# An antibody Fv against a Rhizobium MmcQ/YjbR protein

The target is an MmcQ/YjbR family DNA-binding protein from Rhizobium.

Target sequence: MTDEDLISLALCLPEAAENSHFGTRDFRVRGKIFMTLPGPDFCVVKLTPDQQQMALATMPGDIMAVPGGWGLKGFARLFHHDADHETIRSLVQRAWRNVAPKSMALPEGSAPCRLRRSAANRPHNPRNRRARHHSR

Starting design: VH: QVQLQESGPGLVKPSETLSLTCTVSGYSITSGDNWNWIRQPFGKGLEWMGYINYSGSTNFNPSLKNRVTISRDTSKNQFSLKLSSVTAADTAVYYCARANSYGLLDYWGQGTTVTVSS VL: DIQMTQSPSSLSASVGDRVTITCRASQDSKYELNWYQQKPGKAPKLLIYYLDMLHSGVPSRFSGSGSGTDYTFTISSLQPEDIATYFCQQKSEDTATFGGGTKLEIK

The predicted pose of the binder on its target:
């Protein structure tokens, strides 16, 4: 899954919004981060400890714990470039569910979602961003 | 390939304003990313001074206490640093650098030496 | 404010030696700690991001590790071209803080 596809997937979640911290892209619902893109090789998703352990057991090579105390809280590195797309979608949705208000519903199924990032509404250069970051 | 080049006076008098410009080629400064100024006094470490991002928003090192202004000229693909009320302690090599869409400082200028003469 | 204490401030070693440099942060970095190499007369170059991830094109003799507030940078077998000053760097919200640097020389 490309970074563009991952970002689209995250922004399709209810009330998901992109933000940043010192240029590092992050994805929030109601101000709470559920996913970040700290480098070209992986994203970080906020799983629970139990969800992280299940992911480590079932997806060796696609998931690693974040080092230290954050990894103990369930934060996980997801190597999304080589992982199965439905697996990535499931983990990103779980991360969103973990931080979103319980009253906020998650749509069922895999219905297509509109890209929420619009070139007209964001001060990004749309031409370069539509070509995406291809660095690895 | 992204390239950054610093330009400006190498000598500035005490109490005056240091002014530097970074010319960016191979990438538009409005396309994305954060455009940073970082300095290094001789024999010392690196000090991040601030950035201007692709949308024109700025953020500065709190230790520089309103002495820093960063602006851009998008028509020339340039961003600029002003540091007011300079002293000998502001003598340093000044770098401009890009923080990419991951927040990583991956492209740096060669640096320009600014001496504050006393 | 996050403070970064880097040690040693300078270091001499022989070609082939294992070199270790440390940084200590006043607060947990939340795994956003980077390492840079600055060769004499040149701008810094990113080597390692996110504690332990090698930047593209960086030789495998370079590595990073750490947890909490304590971080380690290692060169497994020192090469002559590794003469440089090395910096750790931590990010918080919208600011960055560099360590004081470690000047590495070859005996």
């Amino acid at each position: 899954m490309t970074d563009e596809d991952l970002i689209s997937l995250a922004l399709c979640l209810p009330e998901a919004a992109e933000n940043s911290h010192f240029g590092t892209r992050d994805f929030r619902v109601r101000g709470k981060i559920f996913m970040t893109l700290p480098g070209p090789d992986f994203c970080v998703v906020k799983l629970t400890p139990d969800q992280q352990q299940m992911a480590l057991a079932t997806m060796p090579g696609d998931i690693m714990a974040v080092p230290g105390g954050w990894g103990l809280k369930g934060f996980a590195r997801l190597f999304h470039h080589d992982a199965d797309h439905e697996t990535i979608r499931s983990l990103v949705q779980r991360a969103w569910r973990n931080v979103a208000p319980k009253s906020m519903a998650l749509p069922e199924g895999s219905a297509p979602c509109r890209l929420r990032r619009s070139a007209a509404n964001r001060p990004h250069n749309p031409r370069n961003r539509r070509a995406r970051h291809h660095s690895r | 390939q992204v390239q950054l080049q610093e330009s400006g006076p190498g000598l500035v008098k005490p109490s005056e304003t240091l002014s530097l410009t970074c010319t960016v080629s191979g990438y538009s400064i409005t396309s994305g990313d954060n455009w940073n100024w970082i300095r290094q006094p001789f024999g010392k470490g690196l000090e991040w001074m601030g950035y201007i991002n692709y949308s024109g928003s700025t953020n500065f090192n709190p230790s520089l206490k309103n002495r820093v202004t960063i602006s851009r000229d998008t028509s020339k693909n340039q961003f600029s640093l002003k540091l007011s009320s300079v002293t000998a302690a502001d003598t340093a090599v000044y770098y401009c650098a890009r923080a990419n869409s991951y927040g990583l400082l991956d492209y740096w200028g060669q640096g320009t030496t600014v001496t504050v003469s006393s | 404010d996050i403070q970064m204490t880097q040690s040693p401030s300078s270091l001499s070693a022989s070609v082939g030696d294992r070199v270790t440099i440390t940084c200590r942060a006043s607060q947990d970095s939340k795994y956003e700690l980077n390492w840079y190499q600055q060769k004499p007369g040149k701008a810094p170059k990113l080597l390692i991001y996110y504690l332990d991830m090698l930047h593209s094109g960086v030789p495998s003799r370079f590595s990073g590790s750490g947890s909490g507030t304590d971080y380690t940078f290692t060169i497994s077998s020192l090469q002559p071209e590794d003469i440089a000053t090395y910096f750790c760097q931590q990010k918080s919200e919208d600011t960055a803080t560099f360590g004081g640097g470690t000047k590495l020389e070859i005996k």

All structures and outcomes here are computed predictions, without experimental confirmation. Numbering is sequential along each chain; binder residues are marked VH or VL, and unmarked residues are the target's.

The starting Fv gathers around the target's Phe22 loop. VH Trp48, VH Tyr51, VL Lys91 and VL Ala96 surround that ring, while CDR-H3 reaches Gly23, Thr24 and the stretch from Leu37 to Pro40. CDR-L2 lies over Phe42 and Arg77, and CDR-L1 meets Trp70. Each step is compared with the reference, the best design so far.

## 1. VL Tyr31 to Gly

This CDR-L1 tyrosine rests against Val44, Val66 and Trp70. Consider its replacement, which is predicted to improve binding. Glycine makes no lasting contact, so the contacts do not explain the gain; removing the ring may relieve crowding. This design becomes the reference.

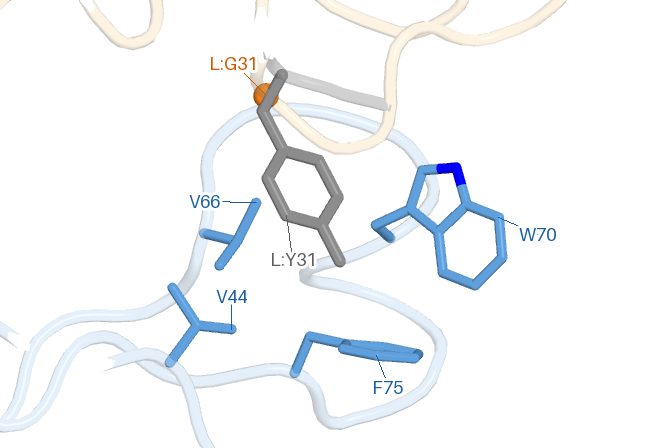
VL Tyr31 to Gly near Val44, Val66 and Trp70, with the old side chain gray, the new residue orange and the target blue. The close-ups each come from a single predicted structure, whose polar contacts are dashed; a bond that most other predictions lack is treated as absent in the text.

## 2. VH Gly103 to Pro

In CDR-H3, this glycine forms a main-chain hydrogen bond with the backbone of Gly23. With proline installed, the Fv is predicted to be a far inferior binder. The ring presses on Gly23 and Thr24, the bond disappears and the pose shifts. Proline's bulk and constrained backbone probably suit this close approach poorly.

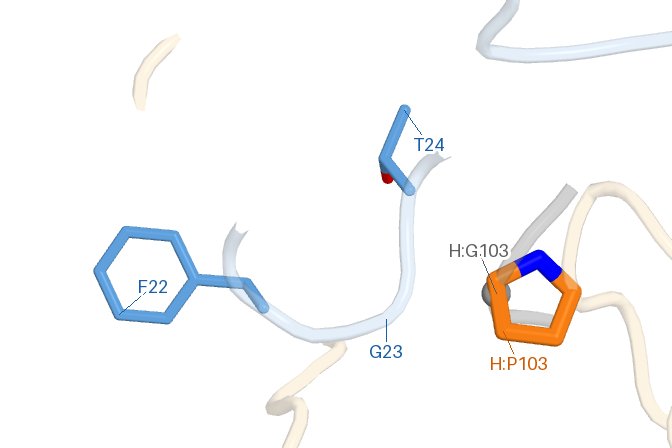
VH Gly103 to Pro beside Phe22, Gly23 and Thr24.

## 3. VH Tyr54 to Trp, VH Ser101 to Tyr, VL Glu32 to Asp

VH Tyr54 has no stable contact, VH Ser101 grazes Gly23 through Arg25, and VL Glu32 hydrogen-bonds to His21 and Thr24. The set appears strongly detrimental to predicted binding. The tryptophan stays unengaged, while the new tyrosine bonds to Asp3 and lies against Arg25. The shorter aspartate loses both hydrogen bonds, a plausible cost that is not isolated here.

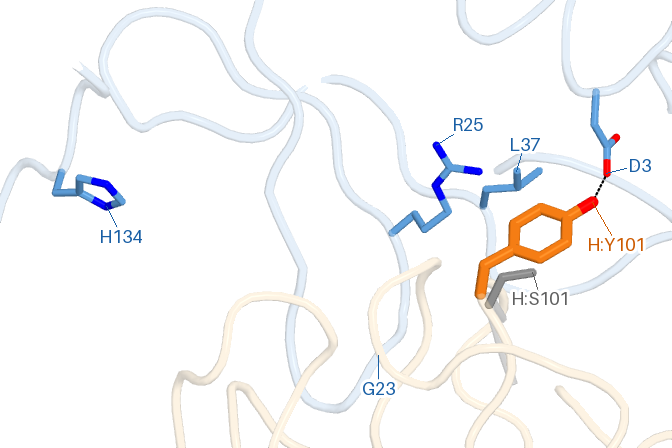
VH Ser101 to Tyr near Asp3, Gly23, Arg25 and Leu37.

## 4. VH Tyr51 to Ile, VH Asn53 to Arg, VH Leu104 to Gly

VH Tyr51 flanks Phe22, VH Asn53 has no regular partner, and VH Leu104 brushes Pro38. Taken together, the replacements appear to disfavor binding heavily in the prediction. No reliable pose emerges. Losing an aromatic wall beside Phe22 could matter, but so could either other change.

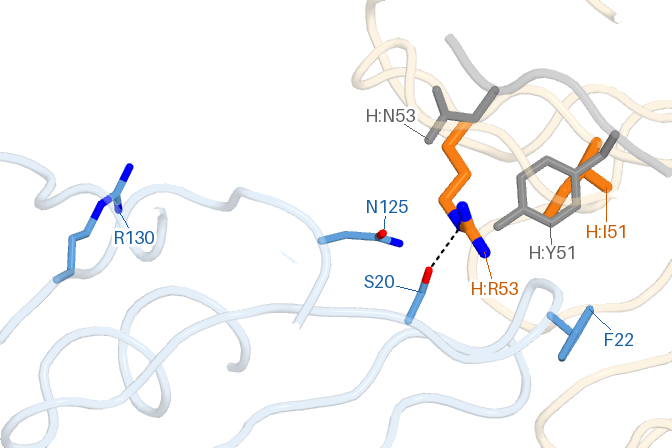
VH Tyr51 to Ile and VH Asn53 to Arg, with Ser20, Phe22, Asn125 and Arg130.

## 5. VL Tyr50 to Lys

This CDR-L2 ring contacts Pro38, Phe42, Val44, Val66 and Arg77. Consider lysine here, which is predicted to worsen binding greatly. The complex has no dependable arrangement. A largely nonpolar patch probably needs the fitted ring, and lysine would also bring positive charge near Arg77.

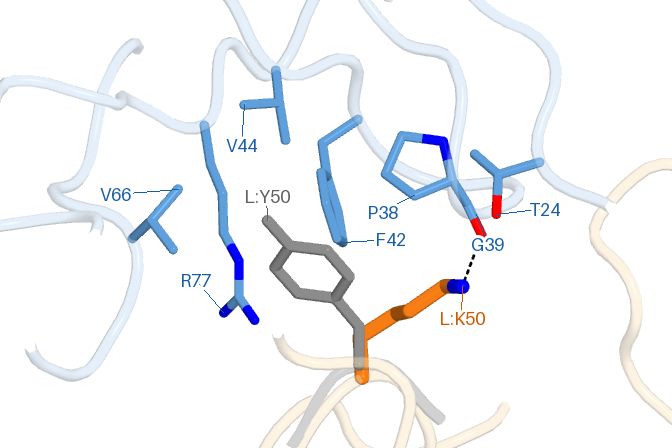
VL Tyr50 to Lys among Pro38, Phe42, Val44, Val66 and Arg77.

## 6. VH Ser31 to Arg, VL Lys30 to Tyr, VL Tyr49 to Arg

VH Ser31 lacks a steady contact and VL Lys30 leans on Trp70. The framework residue VL Tyr49 covers Gly39, Pro40 and Phe42 and hydrogen-bonds to Asp41. With all three replacements installed, the Fv is expected to be a far poorer binder. Its placement becomes uncertain. Loss of the well-connected tyrosine is a reasonable, unproven suspect.

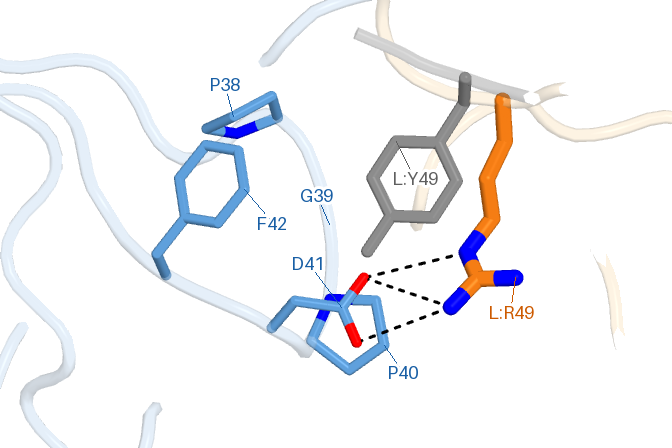
VL Tyr49 to Arg beside the loop from Pro38 to Phe42.

## 7. VH Gly103 to Ser

The glycine pairs with Gly23, backbone to backbone. Serine appears detrimental to predicted binding. It bonds to the Gly23 backbone and to Arg129, but the pose shifts: VH Trp48 and VH Tyr51 leave Phe22, and VH Tyr102 loses its bond to Thr24. Together with proline, this suggests there is little room for a side chain.

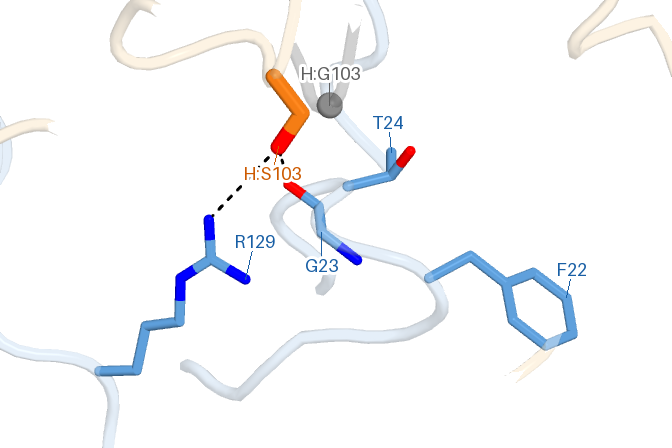
VH Gly103 to Ser with Phe22, Gly23, Thr24 and Arg129.

## 8. VH Tyr102 to Trp, VL Tyr49 to Phe, VL Met53 to Gln

VH Tyr102 bonds to Asp3 and Thr24 and lies along Leu37 through Pro40. VL Tyr49 holds the Asp41 loop, and VL Met53 rests on Asp41 and Phe42. As a group, the replacements appear to disfavor predicted binding.

The Fv adopts a different pose. The tryptophan sits among residues including Phe34, Val44 and Phe75, the phenylalanine meets Trp70, and the glutamine bonds to Lys46. Removing both tyrosine hydroxyls may help unseat the original arrangement.

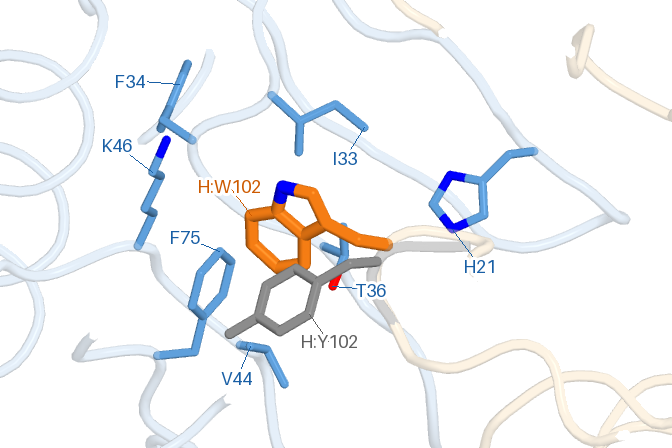
VH Tyr102 to Trp near Phe34, Val44, Lys46 and Phe75, with the old binder laid onto the new pose.

## 9. VH Asn34 to Leu, VH Asn59 to Ser, VL Met53 to Val

VH Asn34 skims Phe22 and Gly23, VH Asn59 has no lasting contact, and VL Met53 meets Asp41 and Phe42. Consider this combination, which is predicted to leave binding about the same.

Leucine settles against Phe22 and Gly23, serine stays free, and valine retains Phe42. VL Glu93 gains a salt bridge to Arg28 and VL Tyr50 a backbone bond to Arg77, while VL Tyr49 loses a bond to Asp41. Gains and losses may cancel, and the reference stands.

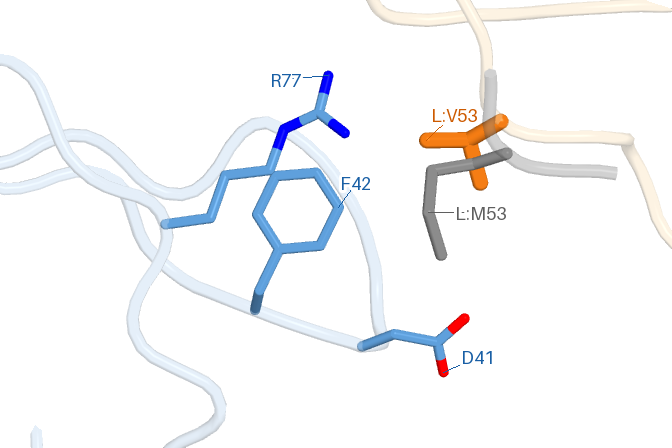
VL Met53 to Val near Asp41, Phe42 and Arg77.

## 10. VL Asp52 to Thr

This CDR-L2 aspartate forms a salt bridge with Arg77. With threonine installed, the Fv is predicted to be an inferior binder. The neutral side chain only grazes the arginine, so the missing charge pair is the likely cost.

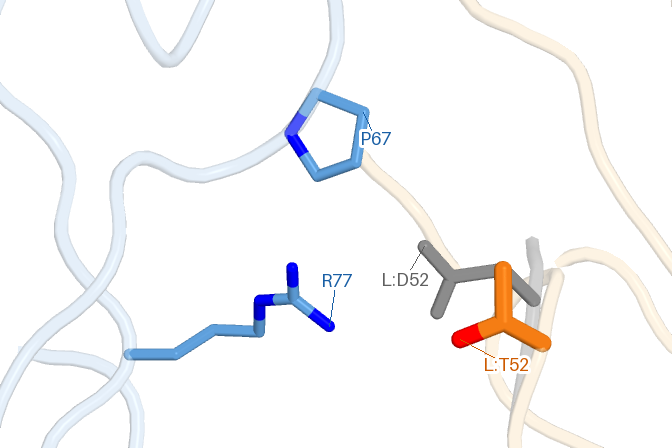
VL Asp52 to Thr beside Pro67 and Arg77.

## 11. VL Met53 to Ser

The methionine lies across Asp41 and Phe42. Its replacement appears detrimental to computed binding. Serine scarcely reaches Phe42 and Arg77, and new contacts from VL Tyr50 to Arg77 and VL Ser67 to Gly68 do not compensate. Since valine is tolerated in step 9, nonpolar cover of Phe42 seems to be what counts.

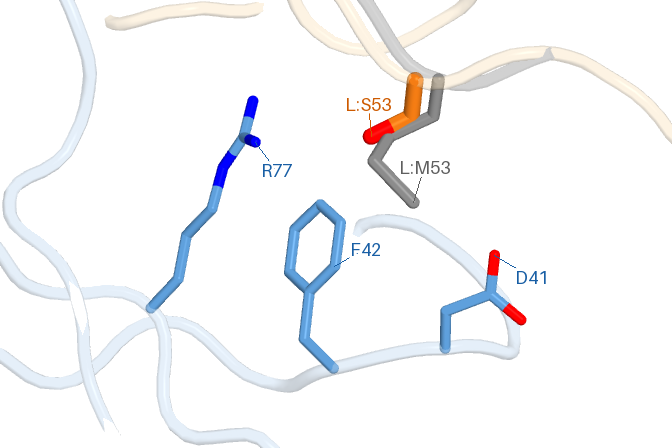
VL Met53 to Ser near Asp41, Phe42 and Arg77.

## 12. VH Ser31 to Ile, VH Asn53 to Leu, VL Lys91 to Arg

Neither VH residue holds the target, while VL Lys91 in CDR-L3 lines Phe22 and bonds to Thr24. Taken together, the replacements appear to disfavor binding in the prediction. Arginine keeps both interactions, the VH positions remain unengaged, and VL Tyr50 gains a backbone bond to Arg77. The pose shifts, but the contacts offer no clear explanation.

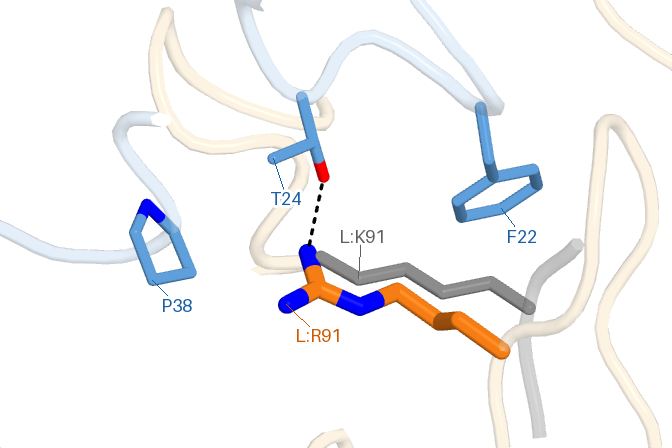
VL Lys91 to Arg with Phe22, Thr24 and Pro38.

## 13. VH Asn100 to Gln, VL Tyr49 to Val, VL Tyr50 to Trp

VH Asn100 brushes Gly23, and the two VL tyrosines span Pro38 through Phe42, reaching on to Val44, Val66 and Arg77. Consider this trio, which is predicted to worsen binding sharply. No credible pose results. Shrinking one ring's place while enlarging its neighbor may spoil the fit, though the effects cannot be separated.

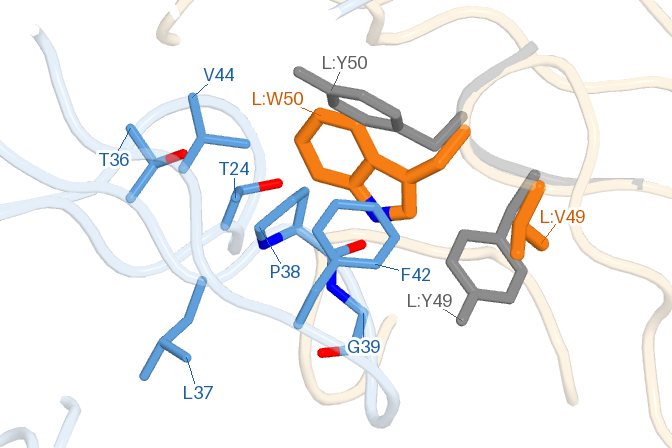
VL Tyr50 to Trp and VL Tyr49 to Val near Pro38, Gly39, Phe42 and Val44, with the variant laid onto the earlier pose.

## 14. VH Asn34 to Leu, VH Ser101 to Asn, VL Thr95 to Ser

All three original residues make glancing contacts: VH Asn34 with Phe22 and Gly23, VH Ser101 with Gly23 through Arg25, and VL Thr95 with Phe22. With the replacements installed, the Fv is predicted to be a superior binder and becomes the reference.

The pose shifts and leucine packs against Phe22 and Gly23, while the other two remain peripheral. Better burial of Phe22 may help, but the same leucine brings no net gain in step 9's combination, so credit belongs to the set.

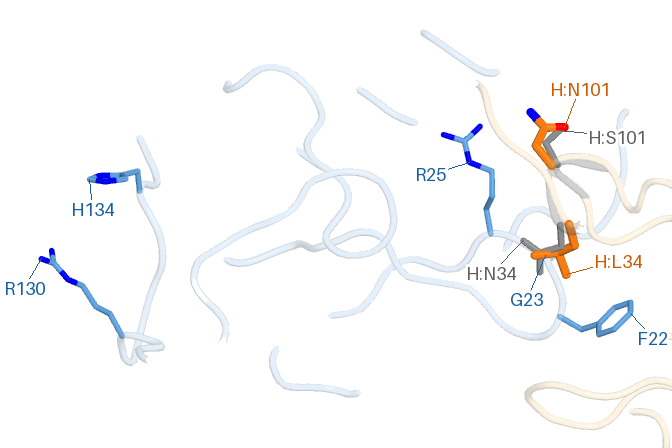
VH Ser101 to Asn and VH Asn34 to Leu near Phe22, Gly23 and Arg25.

## 15. VH Asn100 to Ser

This CDR-H3 asparagine makes only slight contact with Gly23. The replacement appears inconsequential for predicted binding. Serine touches Gly23 just as lightly, although the pose shifts, suggesting that neither side chain contributes much. The reference is unchanged.

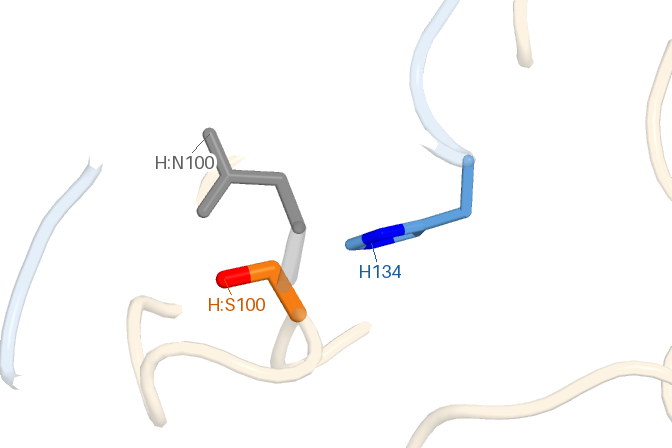
VH Asn100 to Ser, shown with His134.

## 16. VH Leu105 to Met, VL Leu33 to Phe, VL Leu51 to Val

Of these leucines, only VL Leu51 steadily touches the target, at Pro67. Taken together, the replacements appear to favor predicted binding and are kept.

Methionine reaches Phe22, valine retains Pro67, and phenylalanine makes no stable target contact. VL Asp28 gains a bond to the Gly69 backbone and VL Tyr50 packs against Val66, while VL Glu32 loses its bond to His21. Fuller enclosure of Phe22 is one plausible contribution among several.

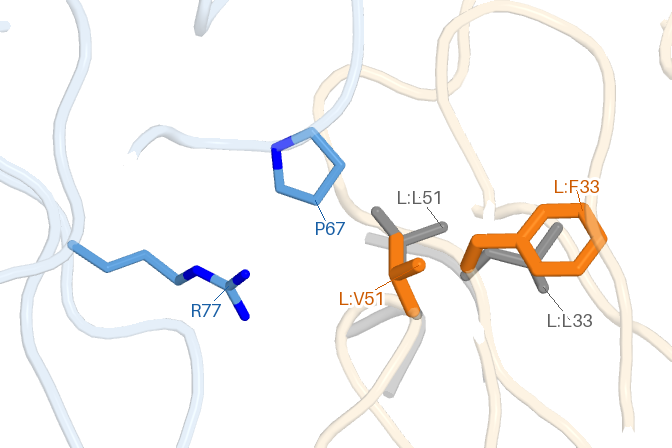
VL Leu51 to Val and VL Leu33 to Phe, with Pro67 and Arg77.

## What the target wants

The best design combines the replacements from steps 1, 14 and 16. It is predicted to bind far better than the start, with a confidently modelled interface.

Final design: VH: QVQLQESGPGLVKPSETLSLTCTVSGYSITSGDLWNWIRQPFGKGLEWMGYINYSGSTNFNPSLKNRVTISRDTSKNQFSLKLSSVTAADTAVYYCARANNYGLMDYWGQGTTVTVSS VL: DIQMTQSPSSLSASVGDRVTITCRASQDSKGEFNWYQQKPGKAPKLLIYYVDMLHSGVPSRFSGSGSGTDYTFTISSLQPEDIATYFCQQKSEDSATFGGGTKLEIK

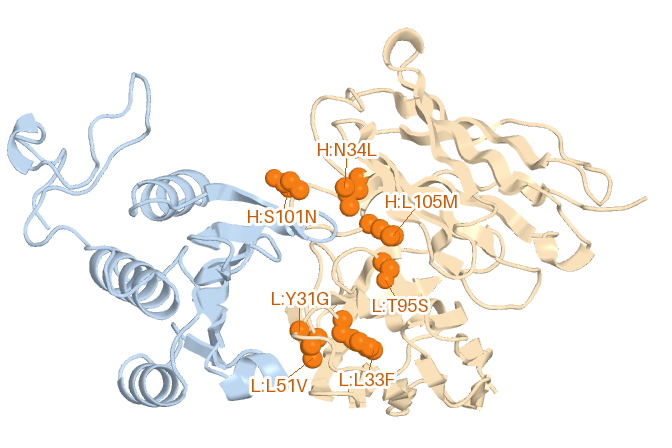
The whole final complex, with the target pale blue, the binder pale orange and side chains that differ from the start as orange spheres.

The predictions favor a nonpolar enclosure for Phe22, built from VH Leu34, VH Trp48, VH Tyr51, VH Met105, VL Ala96 and the stem of VL Lys91. Beside it, they favor glycine at VH 103 for the close backbone pairing with Gly23.

Along Leu37 through Phe42, the favored designs keep tyrosines at VH 102, VL 49 and VL 50, with the clearest evidence for VL 50. They also keep an acid at VL 52 for Arg77 and a nonpolar side chain at VL 53 for Phe42. At VL 31, glycine is preferred to tyrosine despite the lost contacts.

The changes to avoid, on these predictions, are adding a side chain at VH 103, putting a positive charge at VL 50, neutralizing VL 52 and making VL 53 small and polar. New contacts are not enough when they come at the expense of the arrangement around Phe22.